Client: The target is a YokE-like PH domain-containing protein from Myroides: MSGIIDMIKKFFVGSEEEMAEIKSKMKFLLGQSLNRQDVDEYAIVYGKTSKNANYIVSSTTTYYSYIVAFNKGTGEIIVVSTDYKLSSYGDPIFITNDSLKKAKLTMMGVVFSFDFKDKASLEFEVPEINTKMVNMGGGYELAISQREEAKAFKQFFKNKYNC

The starting nanobody is: QVQLVESGGALVQPGGSLRLSCAASGFTVRYSQMRWYRQAPGKEREWVAGIGALDGYTKYEDSVKGRFTISRDDARNTVYLQMNSLKPEDTAVYYCAKRPPHVGDRVGTYWGQGTQVTVSS

A model of the two together, with the target as the first chain:
């Protein structure tokens, strides 16, 4: 039973070793974005979204990948844009009371959404499991298994924003 | 619009000191990683120093450690580079920089116009 499940997981998502490497790389990129050597106070999840743009003669889907860091003790949330290969990082986005207008969980508990006072917005899903199948179909998403981490973030978010 | 304006570059003698300023607008420096780069004639632009958001952790390129100090004034939305014990090899145009919040956008790293530092007798 577990050997078959492990084979299926390895085939569609990746091995345990690959998952550890991916999670270590996300932690490294968070540290780079924050200019810090050590970010152990943060729990980290992979976030994703896609947006479709339709032109007269074509349509385009853009894929966005995020490193989402949160601290249960302080309530901090930090979002760092990356790519699905974890080869780049953006400047940190701090979700603070000063900057945030509204946060909610939408799409029947699937999409984490933040509206900022300056009219900017940010939204993403935090999948428990994201498979390689999207990439085989031409998508650009990180394959990852993060079931416990994703559950922890959802609980943290619900507690913080009373939703 | 994000805007970065460097100032304070000058001609100085070896051993001298300068303080460079980077006035920022269109974003809050307190919440950004801010960096200084420099580019000597005929060389690639190289990272010099960085200061992290909030806690303000600082990092330095090995050749400037102990001589240069990056700092910021959150109230003035300004980043500084204090340069002491200047050497001829510090001669370069110095740039203040900020990364965009989103990767994959057409807008890459934000750069200022640069300020010339010349260390010569």
């Amino acid at each position: 039973m577990s050997g078959i499940i492990d084979m299926i997981k390895k085939f569609f998502v990746g091995s345990e070793e690959e998952m550890a490497e991916i999670k270590s790389k996300m932690k490294f990129l968070l540290g780079q974005s924050l200019n810090r050597q050590d970010v152990d106070e943060y729990a980290i999840v992979y976030g994703k979204t896609s947006k479709n743009a339709n032109y007269i003669v074509s349509s385009t889907t853009t894929y966005y990948s995020y490193i989402v860091a949160f601290n249960k003790g302080t309530g901090e949330i930090i979002v760092v844009s990356t790519d699905y290969k974890l080869s780049s990082y953006g400047d940190p986005i701090f979700i603070t009371n000063d900057s945030l207008k509204k946060a909610k969980l939408t799409m029947m508990g699937v999409v984490f959404s933040f509206d900022f006072k300056d009219k900017a917005s940010l939204e993403f899903e935090v999948p428990e499991i994201n498979t390689k199948m999207v990439n085989m179909g031409g998508g650009y998403e990180l394959a990852i298994s993060q079931r416990e981490e994703a559950k922890a973030f959802k609980q943290f978010f619900k507690n913080k924003y009373n939703c | 619009q994000v805007q970065l304006v460097e100032s304070g570059g000058a001609l100085v003698q070896p051993g001298g000191s300068l303080r460079l300023s980077c006035a920022a607008s269109g974003f809050t420096v307190r919440y950004s990683q801010m960096r200084w780069y420099r580019q000597a004639p005929g060389k690639e632009r190289e990272w010099v120093a960085g200061i992290g958001a909030l806690d303000g952790y600082t990092k330095y390129e090995d050749s400037v450690k102990g001589r240069f100090t990056i700092s910021r004034d959150d109230a003035r939305n300004t980043v500084y580079l204090q340069m002491n014990s200047l050497k001829p090899e510090d001669t370069a145009v110095y740039y203040c920089a900020k990364r965009p919040p989103h990767v994959g956008d057409r807008v890459g790293t934000y750069w200022g116009q640069g300020t010339q530092v010349t260390v010569s007798s």

Consultant: All the structures and binding outcomes here are computer predictions, not measurements.

Client: Binder Arg106, numbered sequentially along the chain, sits in CDR3 with no steady target contact. Would you expect R106E to loosen the binder's hold?

Consultant: No, it is predicted to tighten it, and this variant becomes the parent sequence. Glu106 makes no steady contact either, but binder Gln33 gains a hydrogen bond to the target's Ser33 backbone, and binder Arg99 gains one to target Tyr89. The charge reversal presumably acts indirectly.

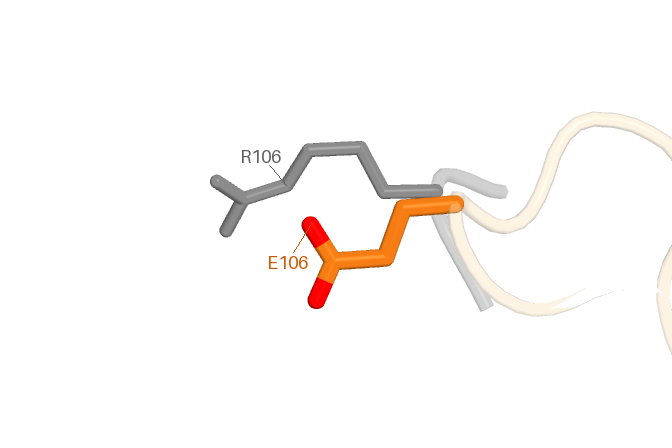
R106E, with the old side chain gray and the new one orange; target residues, blue in close-ups, are too distant to appear here. Throughout, dashed lines are the polar contacts of just the one model drawn; a bond that most other predictions lack is treated as absent in the text.

Client: In CDR1, Gln33 hydrogen-bonds to target Gln32, Ser33 and Asp91 and touches Asn35. In CDR3, Val103 rests against target Ser81, Thr82, Ser88 and Tyr89. Rate Q33N with V103I as a modification.

Consultant: Harmful to predicted binding, most likely. Asn33 keeps only the hydrogen bond to target Ser33, while Ile103 adds contact with target Asp83. Binder Ser32 and Lys98 lose their bonds to target Asp91, and binder Arg35 switches to it from Tyr89. That rearrangement may be the cost, though neither mutation is isolated.

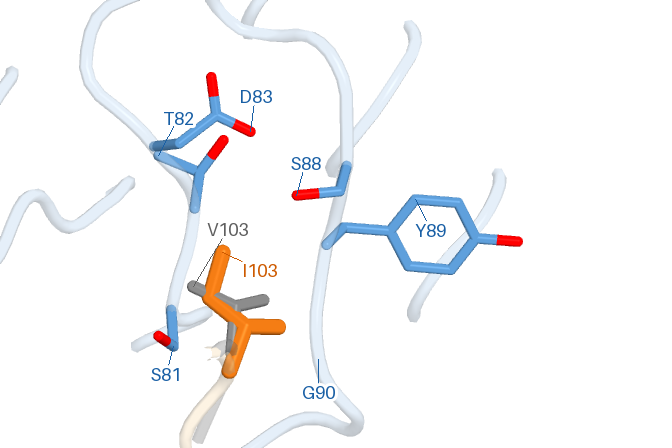
V103I beside target Ser81, Thr82, Asp83, Ser88 and Tyr89.

Client: That same valine also bonds to target Ser81 through its backbone. Does the V103Y variant bind less well than the parent sequence?

Consultant: Yes, far less well in the prediction, with no reliable bound arrangement. A tyrosine ring is probably too bulky for the space valine occupies.

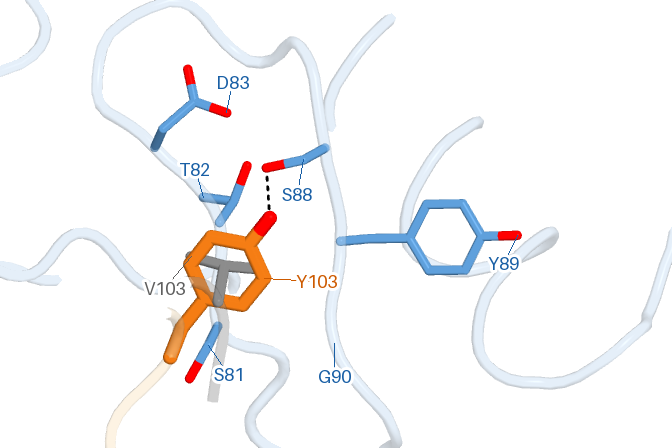
V103Y among target Ser81, Thr82, Asp83, Ser88 and Tyr89.

Client: Ala53 in CDR2 touches target Phe94. Where does the A53P variant land relative to the parent sequence?

Consultant: Far above it in predicted binding, so A53P is carried forward. Pro53 touches both Leu34 and Phe94 of the target, and binder Tyr31 now reaches target Thr96. The proline ring plausibly fills this hydrophobic patch better and may stiffen the loop.

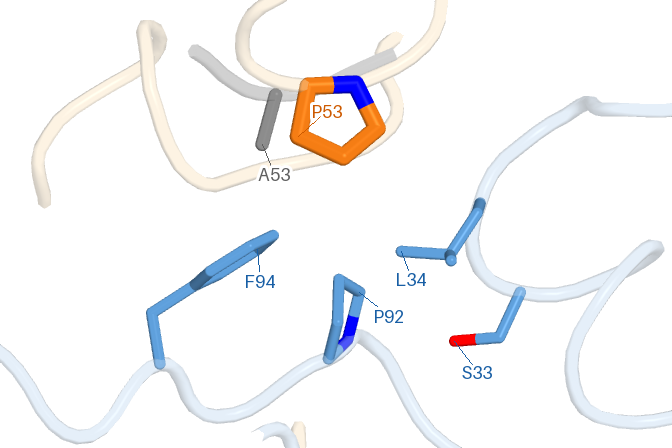
A53P with target Ser33, Leu34, Pro92 and Phe94.

Client: Arg35 in CDR1 hydrogen-bonds to target Tyr89, Leu54 in CDR2 leans on target Phe94, and binder Val103 lies against the target's Ser81 and Tyr89. Any binding benefit from combining R35Y, L54K and V103N?

Consultant: None. The set is a large predicted liability, and no convincing complex emerges. Putting polar groups in place of two nonpolar contacts while removing the arginine could explain it, but the blame can't be divided.

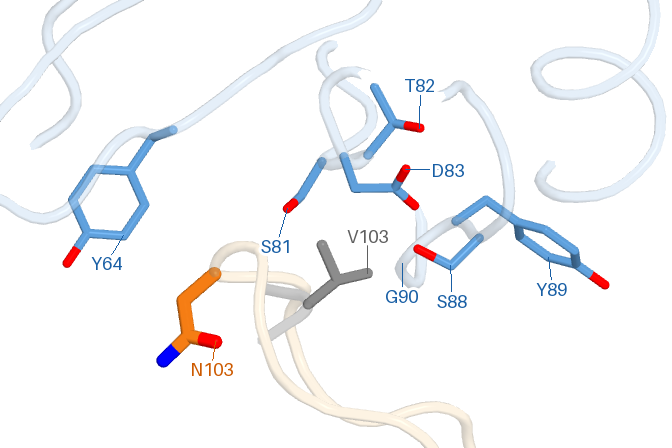
V103N, overlaid on the parent's pose, near target Tyr64, Ser81, Thr82 and Tyr89.

Client: Gly104 in CDR3 has no lasting contact with the target. Would you expect G104E to loosen the hold?

Consultant: Yes, the modelled hold loosens greatly, leaving the binder's placement uncertain. Lost contacts at this position don't explain that. The loop may need glycine's backbone freedom, or glutamate may be repelled by target Asp83 nearby.

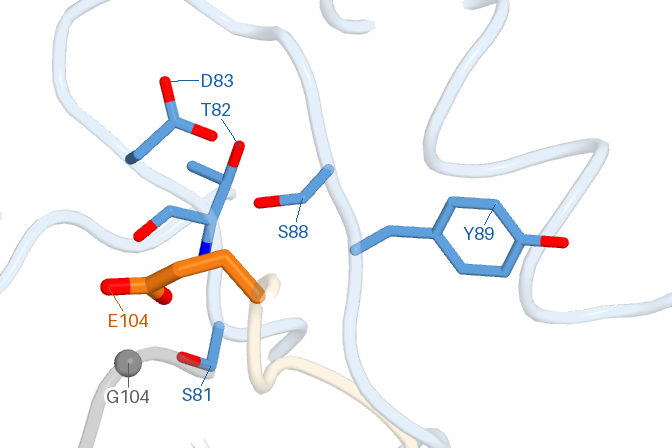
G104E, overlaid on the parent's pose, near target Ser81, Asp83 and Tyr89.

Client: Tyr31 in CDR1 touches target Phe94 and Thr96, Lys59 in CDR2 touches target Asn35, and Pro100 in CDR3 shares a backbone hydrogen bond with target Asp91. Rate Y31H, K59Y and P100T together.

Consultant: Very harmful, most likely, and the prediction gives no dependable complex to inspect. Histidine may cover the target's Phe94 less well than tyrosine does, but any of the three could be responsible.

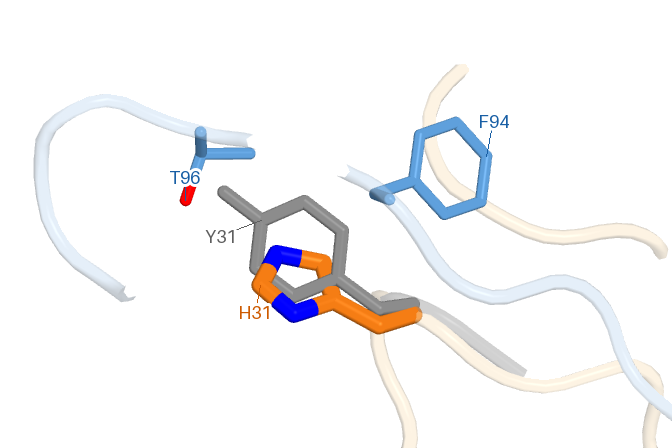
Y31H, overlaid on the parent's pose, with target Phe94 and Thr96.

Client: Take binder Lys59 alone, resting against target Asn35. Does the K59E variant bind less well than the parent sequence?

Consultant: Yes, it is predicted to bind less well. Glu59 only grazes target Asn35 and Gln37. Lysine's longer chain probably supplies packing that glutamate can't, and the reversed charge may also matter.

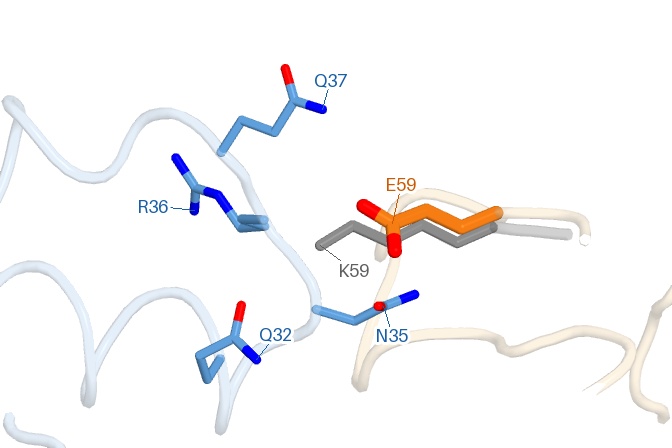
K59E near target Gln32, Asn35, Arg36 and Gln37.

Client: Neither Met34 in CDR1 nor Thr109 in CDR3 steadily touches the target. Where does a variant with M34V and T109V land?

Consultant: Above the parent sequence in computed binding, so both mutations stay. Neither valine makes a steady contact, so the interface offers no explanation. One or both might help support the binding loops.

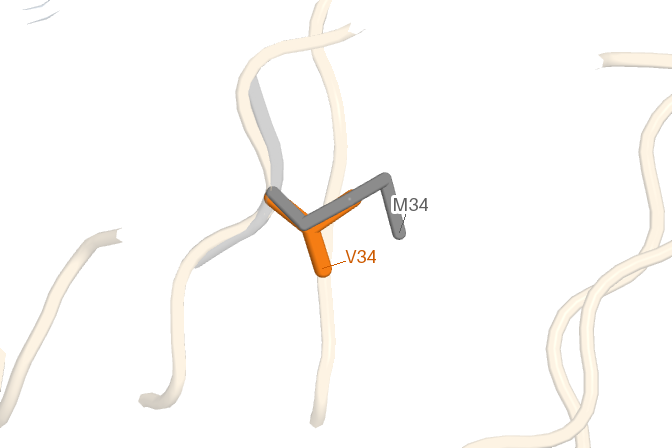
M34V, with no target residue close enough to draw.

Client: Ser32 in CDR1 hydrogen-bonds to target Asp91. Any binding benefit from S32P?

Consultant: None. It's a major predicted liability. Pro32 touches that aspartate without bonding to it, binder Gln33 loses its backbone bond there too, and binder Arg99 trades a bond to target Tyr89 for one to Asp91. Serine's small hydroxyl seems well suited to the carboxylate, whereas proline has no hydrogen to donate.

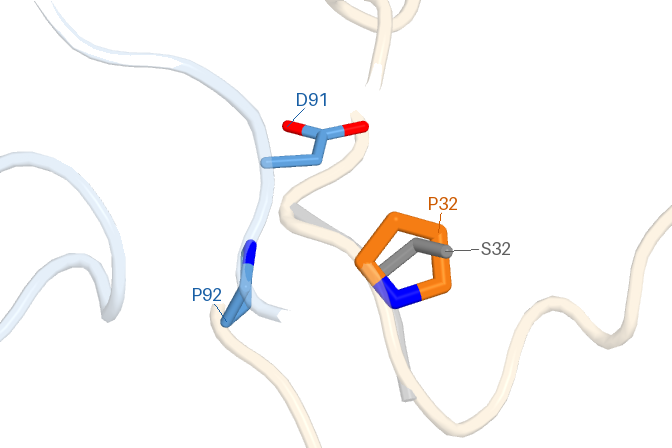
S32P beside target Asp91 and Pro92.

Client: Binder Gln33 bonds to target Gln32, Ser33 and Asp91, while binder Leu54 touches target Phe94. Would you expect Q33N with L54G to loosen the hold?

Consultant: No, the predicted hold is about the same, and the parent sequence stays. Asn33 keeps glutamine's contacts this time. Gly54 loses touch with the target, while binder Lys98 settles against target Asp91. The leucine looks dispensable here, and the earlier loss with Q33N may reflect V103I or the different parent sequence.

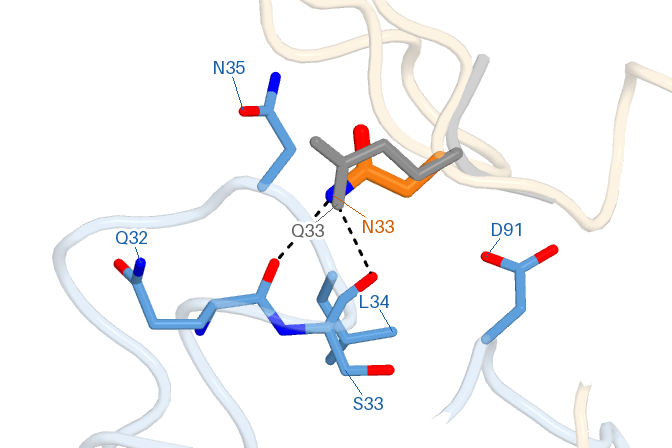
Q33N with target Gln32, Ser33, Asn35 and Asp91.

Client: Binder Ser32 and the Pro100 backbone both bond to target Asp91, and the backbone of Tyr57 in CDR2 bonds to target Asn35. Rate S32G, Y57M and P100K as a set.

Consultant: Very harmful to predicted binding, most likely. Met57 and Lys100 preserve the backbone bonds, but Gly32 hardly reaches target Asp91, and binder Val103 leaves target Ser88. The missing serine hydroxyl is a reasonable suspect given S32P, though this variant doesn't isolate it.

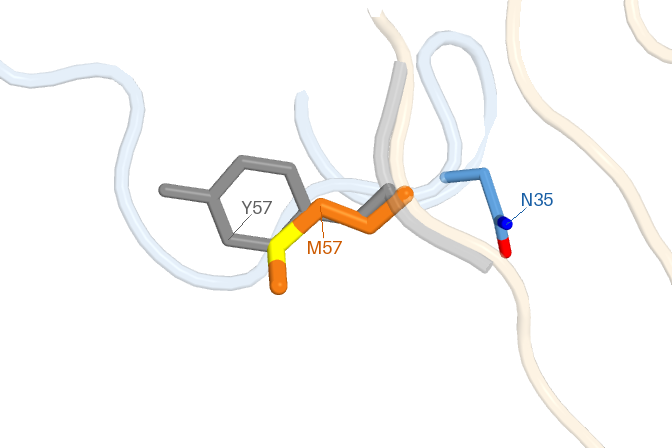
Y57M beside target Asn35.

Client: Consider those same backbone contacts, from binder Tyr57 and Pro100. Does a variant with Y57S and P100G bind less well than the parent sequence?

Consultant: No, about as well by prediction, and it isn't adopted. Both bonds persist, Ser57 adds one to the target's Asn35 backbone, and binder Arg99 loses one to the target's Tyr89 backbone. These changes may offset each other, and backbone bonds can survive a change of side chain.

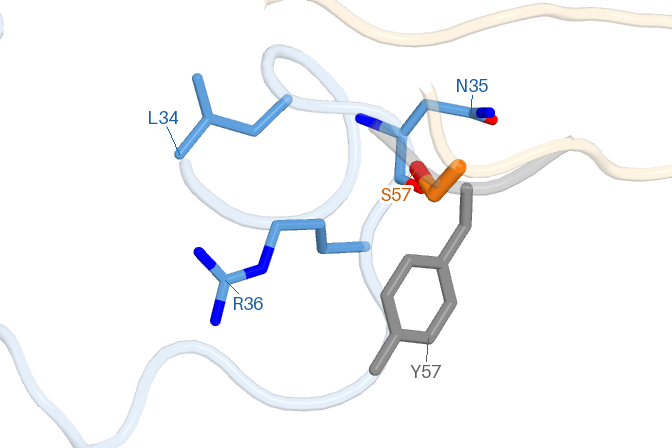
Y57S with target Leu34, Asn35 and Arg36.

Client: In CDR2, Gly50 and Tyr57 bond through their backbones to target Asn35. In CDR3, Pro101 touches target Ile93. Where does the variant with G50L, Y57S and P101F land?

Consultant: Above the parent sequence in predicted binding, and all three are kept. Phe101 spreads across target Tyr66, Val79, Val80, Ser81, Ile93 and Leu122, and binder His102 engages target Tyr64 and Tyr66. Leu50 now packs against target Asn35, and Ser57 adds hydrogen bonds to it, although binder Gln33 and Val103 each lose some packing. Filling a largely hydrophobic pocket with an aromatic ring is an appealing explanation, but the credit belongs to the set.

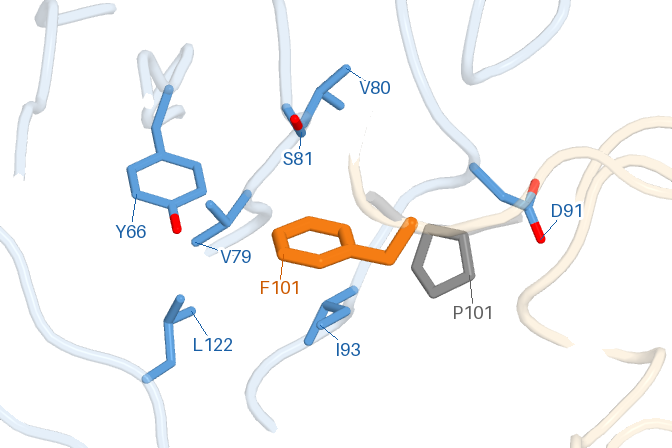
P101F among target Tyr66, Val79, Val80, Ser81, Ile93 and Leu122.

Client: Binder Pro53 lies against target Leu34 and Phe94, and binder Phe101 occupies that pocket. Any binding benefit from P53I with F101L?

Consultant: None. The pair is a severe predicted liability, with no trustworthy placement on the target. Both replacements are hydrophobic, which suggests that shape or rigidity matters at one position or both.

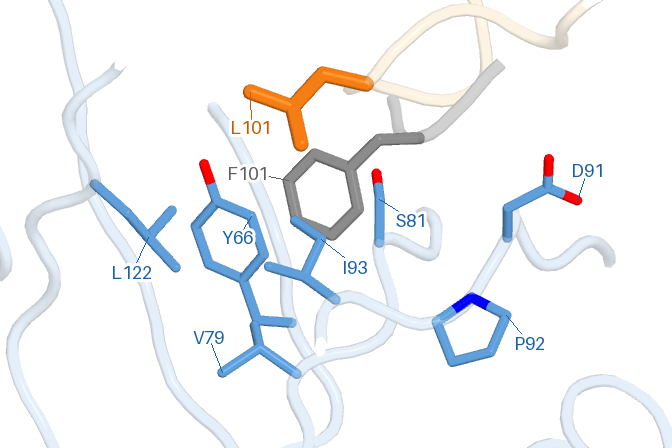
F101L with target Tyr66, Val79, Ile93 and Leu122.

Client: Binder Ser32 bonds to target Asp91, while Thr58 in CDR2 just brushes target Asn35. Would you expect S32K with T58Q to loosen the hold?

Consultant: Yes, it is predicted to loosen sharply. Gln58 remains marginal. Lys32 lies against target Asp91 and bonds to the target's Pro92 backbone, without forming a salt bridge. Binder Gln33 and Arg99 lose bonds to target Asp91 and Tyr89, respectively. Despite its complementary charge, lysine is probably too long to stand in for serine.

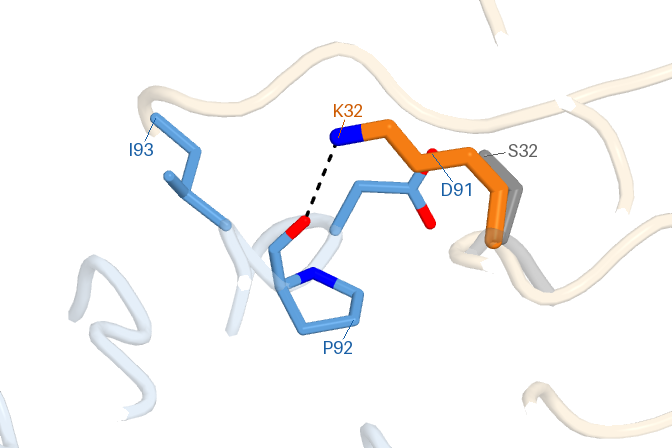
S32K beside target Asp91, Pro92 and Ile93.

Client: In CDR3, Lys98 forms a salt bridge with target Asp91, and Pro100 pairs with that residue's backbone. Rate K98H with P100N.

Consultant: Very harmful to computed binding, most likely, and no credible complex is found. Histidine is shorter and mostly uncharged, so it would probably lose the salt bridge, though Asn100 may contribute too.

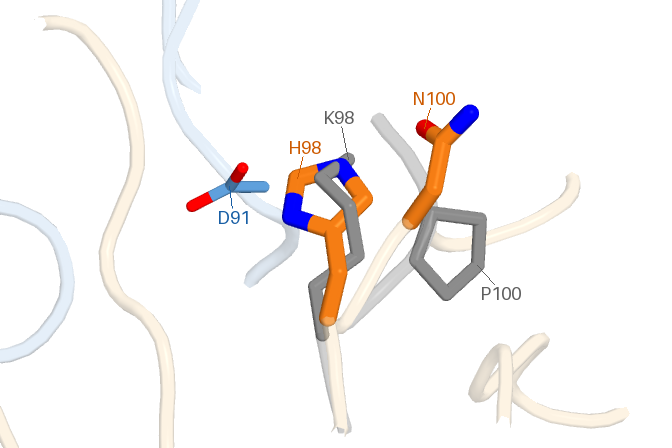
K98H and P100N, overlaid on the parent's pose, with target Asp91.

Client: Which design comes out best overall?

Consultant: The one carrying M34V, G50L, A53P, Y57S, P101F, R106E and T109V. It has a confidently modelled interface and is predicted to bind far better than the start: QVQLVESGGALVQPGGSLRLSCAASGFTVRYSQVRWYRQAPGKEREWVALIGPLDGSTKYEDSVKGRFTISRDDARNTVYLQMNSLKPEDTAVYYCAKRPFHVGDEVGVYWGQGTQVTVSS

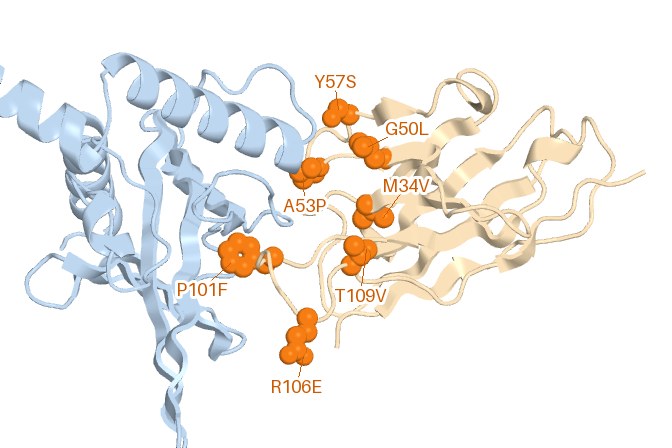
The final complex, with the target pale blue, the binder pale orange and side chains that differ from the start as orange spheres.

Client: So what does this target want from a binder?

Consultant: The predictions favor a polar network around target Asp91: a small hydrogen-bond donor at binder Ser32, a positive charge at Lys98, and backbone bonds from positions 33 and 100. Beside it, binder Arg35 and Arg99 hydrogen-bond to target Tyr89.

They also favor closely fitted nonpolar groups. Binder Pro53 against target Leu34 and Phe94 is the clearest single gain, with binder Tyr31 sharing that patch. The best design places aromatic Phe101 in the pocket by target Tyr66 and Ile93, keeps compact Val103, and flanks target Asn35 with Leu50 and Ser57.

They argue against replacing binder Ser32, putting a bulky ring at 103, or introducing glutamate at 59 or 104. Binder positions 54 and 57 appear more forgiving, though that evidence comes from combined mutations. Residues without steady target contact, such as binder Glu106, can still improve predicted binding.